Student: The target is a SIR2-like domain-containing protein from Bacillota, or possibly one domain of it. Its sequence is MRMTQEIWNKIINSEMLLIGIGTQLSVKEDNEKQIDEVYDTLAKLAKGRNCFVITSNTDQKLLDGRISKFLTAAPKVEGQEKQWEAYMNWLSCSLTHELTILELGEGFADPMVMRWPFEKVLSMHQKATLIRVHPMLYQVPADLNGRGIGVKENCIQFVKEIAEQLSHE

The starting design is a 78-residue minibinder: MSERARYLMKASEKVAAYASPSDSDLLAELFSKDKEMADLMEEMEEDPGDEEVQEEMREVFYDIFDIRLEIYMRKRRR

Where does it sit?

Tutor: Mainly against the target helices bearing Trp84 and Met88, and Trp116 and Lys120, with nearby loops at the edge. The binder uses mostly its first and third helices. All structures and binding effects here are computed, with nothing measured. Each variant is compared with the template, the best design so far.

Student: What does Y62N do? Binder Tyr62 lies against target Trp116, Glu119 and Lys120, and hydrogen-bonds to Glu119.

Tutor: The variant is expected to be a weaker binder, with no reliable pose. Asparagine is probably too short to replace either the ring's packing or the hydroxyl's reach.

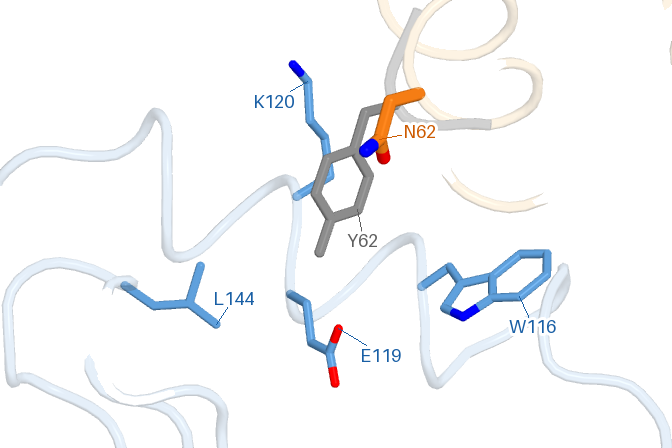
Y62N beside target Trp116, Glu119 and Lys120, with the old side chain gray, the new one orange and target residues blue. Only one of the repeated predictions is pictured each time, with dashes for its possible hydrogen bonds; the text goes by what most predictions agree on, which may be fewer bonds.

Student: And R58M+F65M+L69F, on the third helix? Arg58 touches target Trp116, Phe65 meets target Leu91, Pro117, Lys120 and Val121, and Leu69 meets target Met124.

Tutor: These edits are expected to reduce affinity sharply, and the placement becomes uncertain. All the replacements are hydrophobic, so shape may matter beyond greasiness, but no single edit can be blamed.

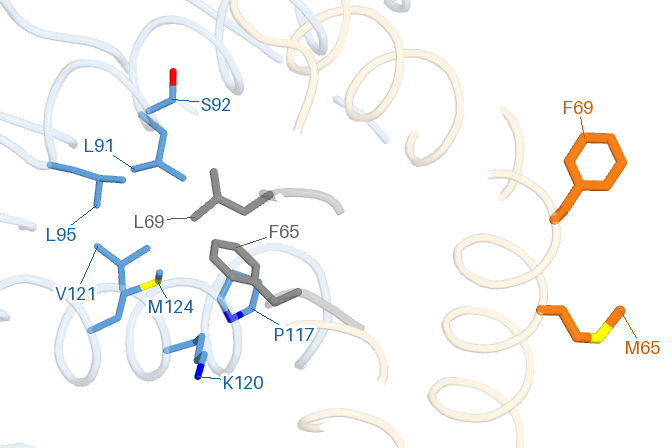
F65M+L69F laid onto the earlier pose, near target Leu91, Pro117 and Met124.

Student: What about K10Q? The binder's Lys10 forms a salt bridge with target Glu78.

Tutor: Predicted affinity is about the same. Gln10 makes no lasting contact, so the bridge seems dispensable, as charge pairs exposed to water often are.

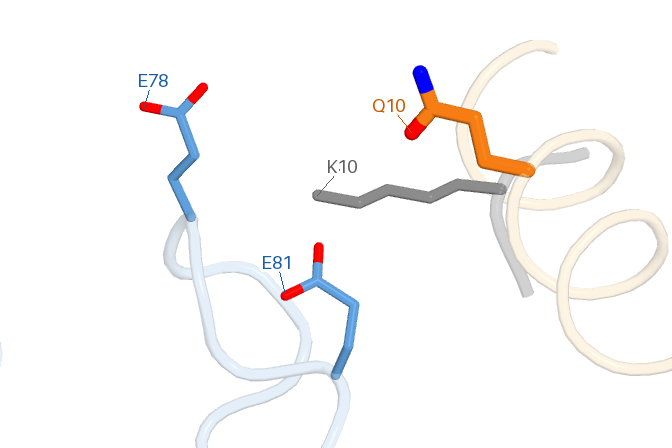
K10Q with target Glu78 and Glu81.

Student: L8S+K10N+Y18I changes the first helix, where Leu8 touches target Met112, Lys10 pairs with target Glu78, and Tyr18 rests on target Trp84.

Tutor: That combination is expected to reduce affinity, and no clear pose emerges. Since Lys10 could be replaced before, lost packing at 8 or 18 is the likelier cause.

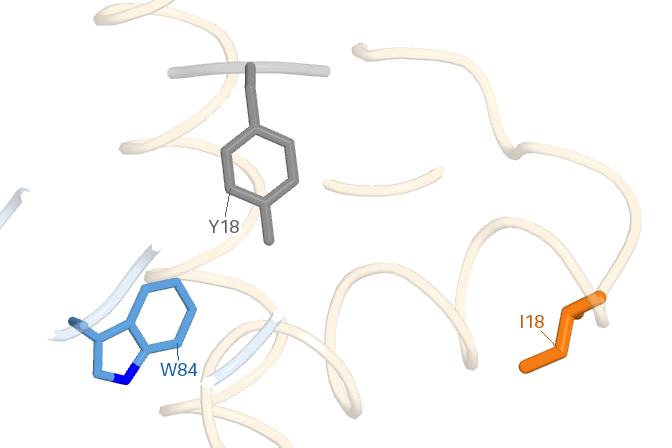
Y18I laid onto the earlier pose, beside target Trp84.

Student: How does R4Y+Y7E fare? Binder Arg4 only grazes target Ala109, Asp110 and Met112, while Tyr7 sits against target Pro75, Lys76 and Val113.

Tutor: It is expected to be a weaker binder, and its position is unresolved. Removing a positive charge and adding a negative one near target Asp110 may be unfavorable, though the edits aren't separated.

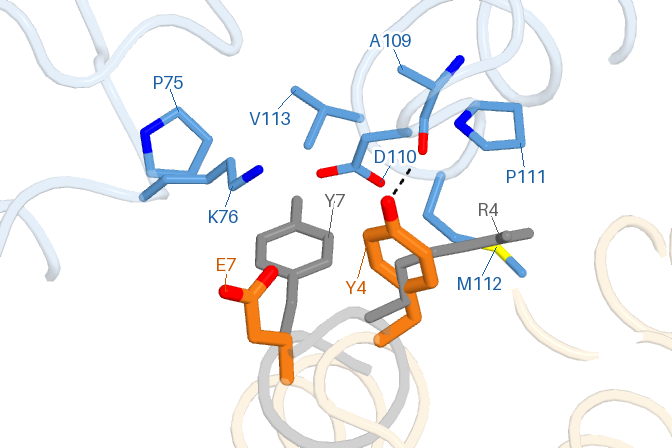
R4Y+Y7E near target Pro75, Lys76, Asp110 and Met112.

Student: Consider F61L. The binder's Phe61 nestles against target Met112, Trp116 and Pro117.

Tutor: Leucine there is expected to reduce affinity, leaving no trustworthy pose. A flat ring probably fits against tryptophan and proline better than a branched side chain.

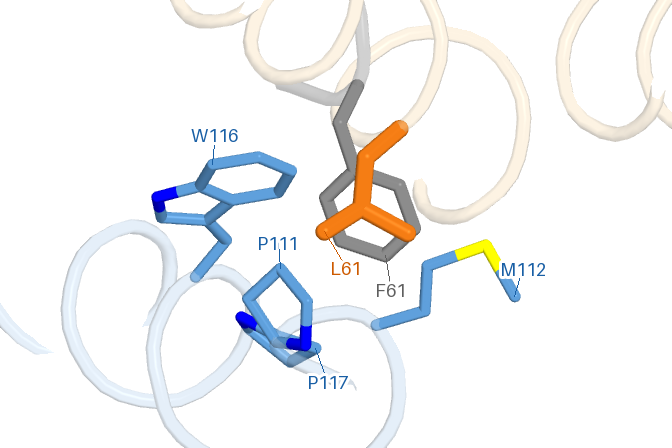
F61L with target Met112, Trp116 and Pro117.

Student: What happens with Y7R, replacing the tyrosine that touches target Pro75, Lys76 and Val113?

Tutor: This variant is expected to be a much stronger binder and becomes the template. Arg7 forms a salt bridge with target Asp110, which apparently outweighs having target Lys76's positive charge nearby. Binder Tyr18 also gains a hydrogen bond to target Glu85, while binder Leu8 loses target Met112, so contacts adjust beyond the edit.

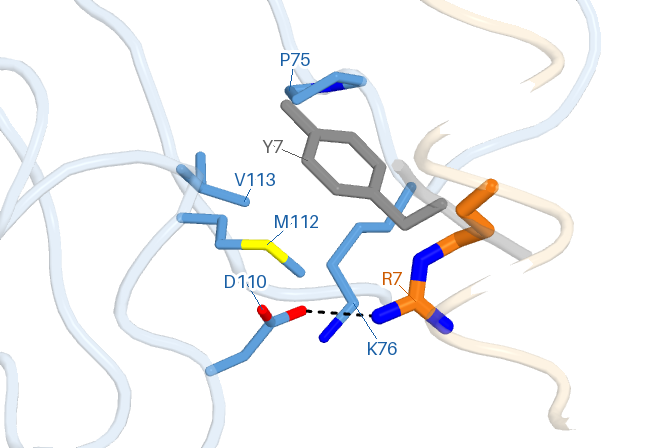
Y7R among target Pro75, Lys76, Asp110 and Val113.

Student: And R68M+Y72F? Binder Arg68 just brushes target Met88, and Tyr72 lies on target Met88 and Asn89.

Tutor: The pair is expected to enhance affinity, so both edits enter the template. Met68 reaches target Trp84, as binder Ala11 and Val15 now do, and Phe72 keeps the tyrosine's partners. Less polar side chains plausibly suit this hydrophobic patch, though the credit can't be divided.

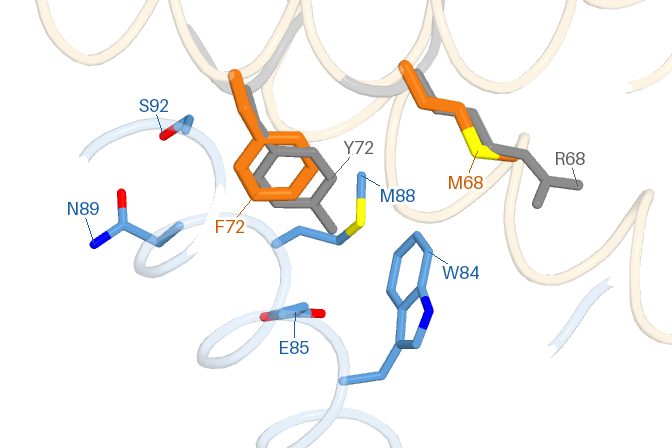
R68M+Y72F around target Trp84, Met88 and Asn89.

Student: R76N sits near the binder's end, where the arginine touches target Ser92 and Cys93. What follows?

Tutor: Affinity is expected to hold level, and the template stays. Asn76 hydrogen-bonds to target Ser92, perhaps an even trade for the lost packing.

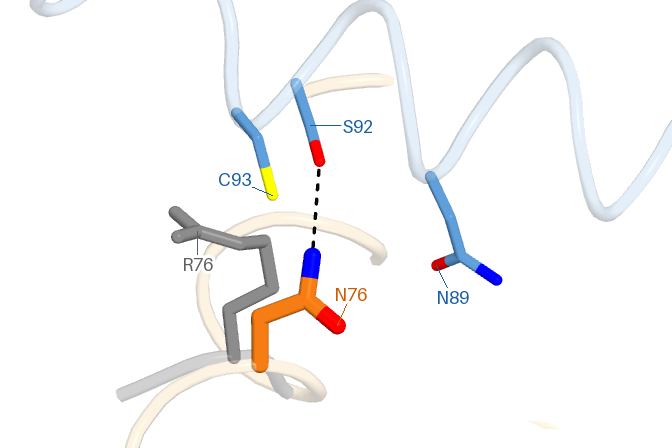
R76N with target Asn89, Ser92 and Cys93.

Student: What of A11Q+K14I+F61H? Ala11 touches target Trp84, Lys14 touches target Glu81, and Phe61 meets target Met112, Trp116 and Pro117.

Tutor: The result is expected to be a stronger binder, and all the edits are carried forward. Gln11 stays on target Trp84, while Ile14 spans target Glu81, Trp84 and Glu85, which may improve packing. His61 keeps the old contacts, consistent with a preference for a flat ring. Which edit helps most is unknown.

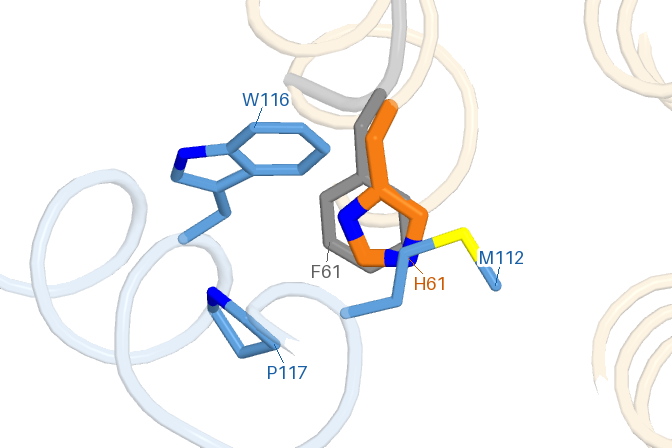
F61H against target Met112, Trp116 and Pro117.

Student: Take Q11W+R58F. Binder Gln11 rests on target Trp84, and Arg58 on target Trp116.

Tutor: Together they are expected to reduce affinity greatly. The binder adopts a different pose, with Trp11 at target Glu119, Lys120 and Pro141, and Phe58 at target Ser92, Cys93, Leu95 and Thr96. The bulky rings may not fit the original arrangement.

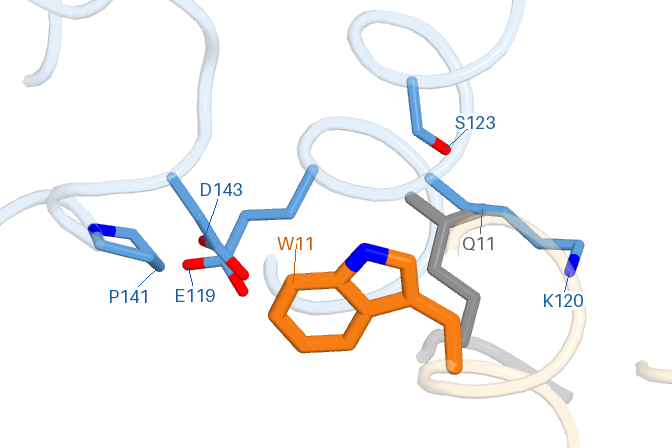
Q11W near target Glu119, Lys120 and Pro141, with the old binder laid onto the new pose.

Student: And Y18F+R58L? Binder Tyr18 now packs against and hydrogen-bonds to target Glu85 and Asn89, and Arg58 lies on target Trp116.

Tutor: A far weaker binder is expected, with no dependable pose. Phenylalanine lacks the hydroxyl for those bonds, and leucine lacks the positive charge that can favor a tryptophan ring. Either loss could matter.

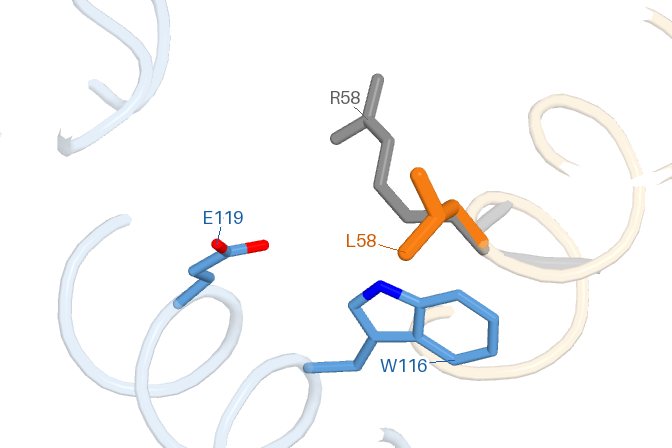
R58L laid onto the earlier pose, beside target Trp116 and Glu119.

Student: What does E3D do? The binder's Glu3 is close to target Asp110, another negative charge.

Tutor: Little change in affinity is expected, and the edit isn't kept. The shorter Asp3 has no steady partner, suggesting that the repulsion costs little.

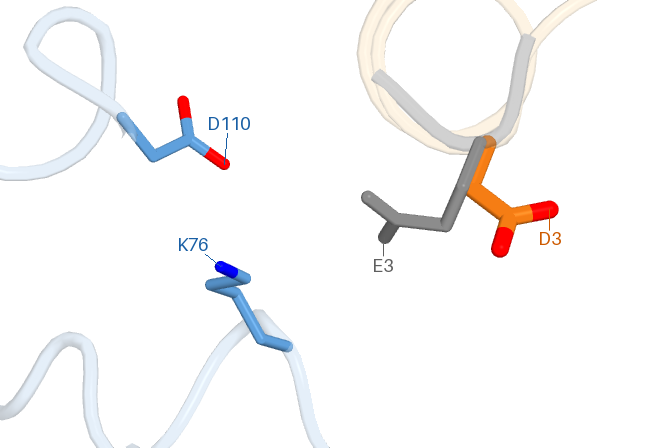
E3D with target Lys76 and Asp110.

Student: How about Q11L, at the glutamine touching target Trp84?

Tutor: It is expected to bind about as well as the template, which stays. Leu11 keeps that contact, while small gains and losses occur elsewhere. Glutamine's amide therefore seems unnecessary.

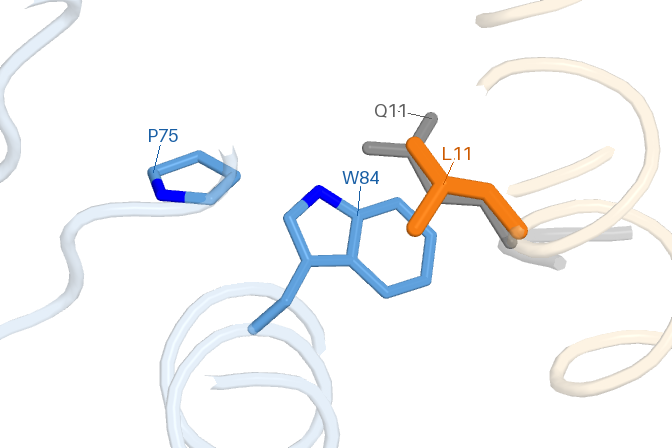
Q11L beside target Pro75 and Trp84.

Student: And M73N? Binder Met73 touches target Ser92 and Leu95.

Tutor: Predicted affinity is essentially unchanged, so Met73 remains. Asn73 still touches target Leu95, and binder Arg76 gains a hydrogen bond to the backbone of target Ser92, possibly compensating for the shorter side chain.

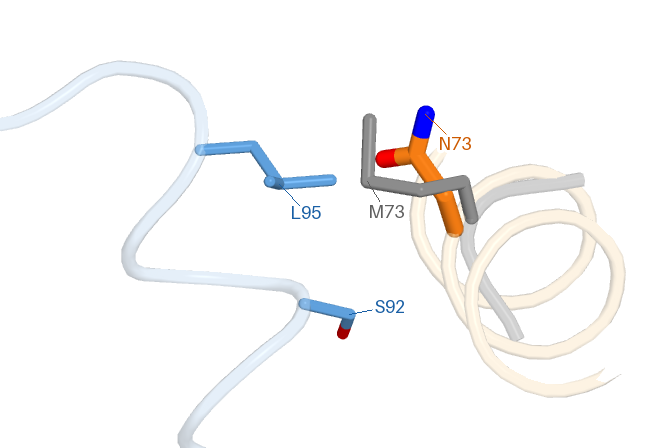
M73N with target Ser92 and Leu95.

Student: In F65A+R76F, Phe65 starts out among target Met88, Leu91, Pro117 and Lys120, and Arg76 on target Cys93. How does it do?

Tutor: The edits are expected to reduce affinity substantially, despite new salt bridges elsewhere. Ala65 retains only target Lys120, and Phe76 makes no stable contact. Emptying the hydrophobic pocket is the likelier cause, since position 76 tolerates asparagine, but neither edit is isolated.

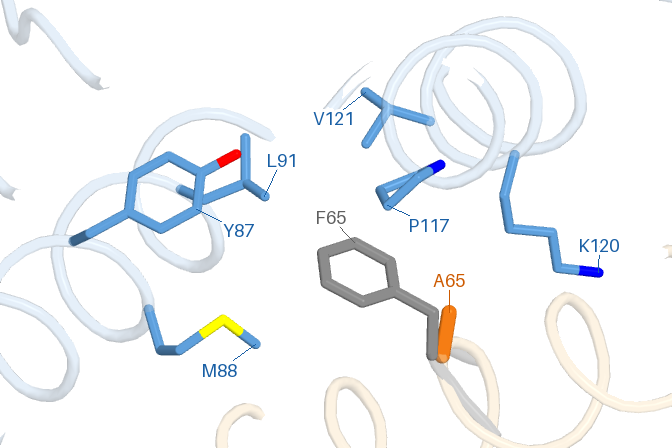
F65A among target Met88, Leu91, Pro117 and Lys120.

Student: What about Q11M+I14K+F65Y? Gln11 touches target Trp84, Ile14 covers target Glu81, Trp84 and Glu85, and Phe65 occupies that pocket.

Tutor: This variant is expected to be a much weaker binder, and its pose changes. Met11 moves to target Glu119, and Lys14 to target Trp116 and Glu119. Tyr65 stays in the pocket, hydrogen-bonding to the backbone of target Pro117. Accommodating that hydroxyl or losing Ile14's packing might drive the shift; the contacts don't settle it.

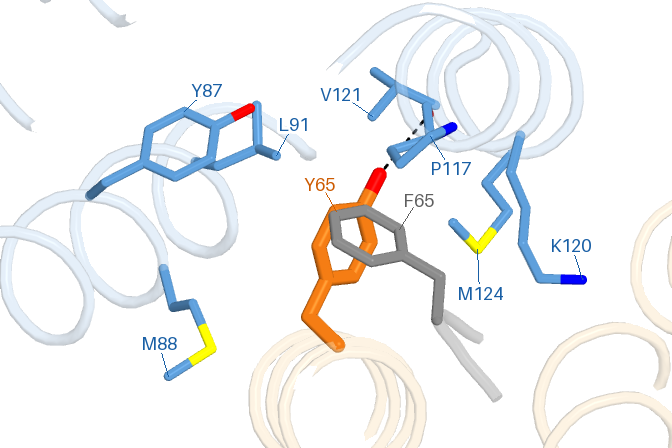
F65Y among target Met88, Leu91, Pro117, Val121 and Met124.

Student: And Y18V+M73K+R76N? Tyr18 hydrogen-bonds to target Glu85 and Asn89, Met73 touches target Ser92 and Leu95, and Arg76 touches target Cys93.

Tutor: A large drop in affinity is expected, and the binder can't be placed with confidence. R76N alone made little difference earlier, which points toward losing Tyr18 or putting a charge beside target Leu95.

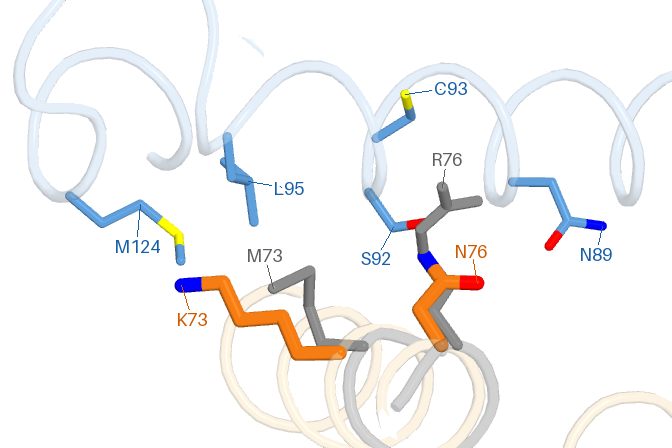
M73K+R76N laid onto the earlier pose, near target Ser92, Cys93 and Leu95.

Student: Which design is best overall?

Tutor: The one carrying Y7R+A11Q+K14I+F61H+R68M+Y72F. It has a confidently modelled interface and is expected to be a much stronger binder than the start. Its sequence is MSERARRLMKQSEIVAAYASPSDSDLLAELFSKDKEMADLMEEMEEDPGDEEVQEEMREVHYDIFDIMLEIFMRKRRR

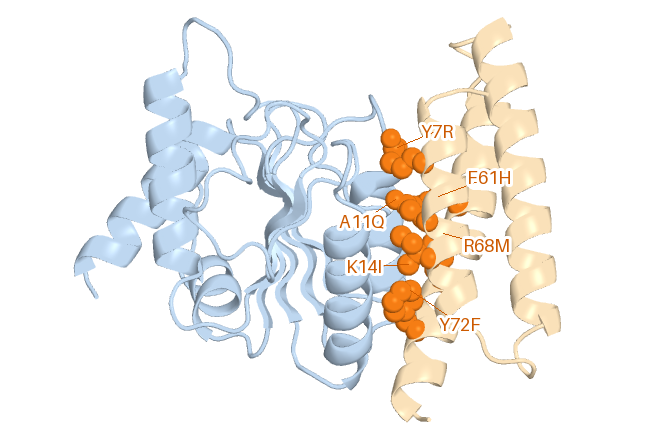
The final complex, with the target pale blue, the binder pale orange and side chains that differ from the start as orange spheres.

Student: So what does this target want from a binder?

Tutor: The predictions favor arginine at binder position 7, pairing with target Asp110, the clearest single gain. They favor tyrosine at 62 and a flat ring at 61, phenylalanine or histidine, against target Trp116. Around target Trp84 and Met88, they favor hydrophobic Ile14, Met68 and Phe72, though these arrive in combinations.

They also favor keeping Phe65 in the pocket by target Leu91 and Pro117, Tyr18 at target Glu85 and Asn89, and Arg58 on target Trp116. Every variant replacing one of these is predicted to be weaker, but always with other edits present.

Binder positions 3, 10, 73 and 76 tolerate the polar replacements tried singly, and 11 accepts glutamine or leucine. The predictions argue against losing the rings at 61 and 62 and, more tentatively, against a negative charge at 7 or a very bulky residue at 11.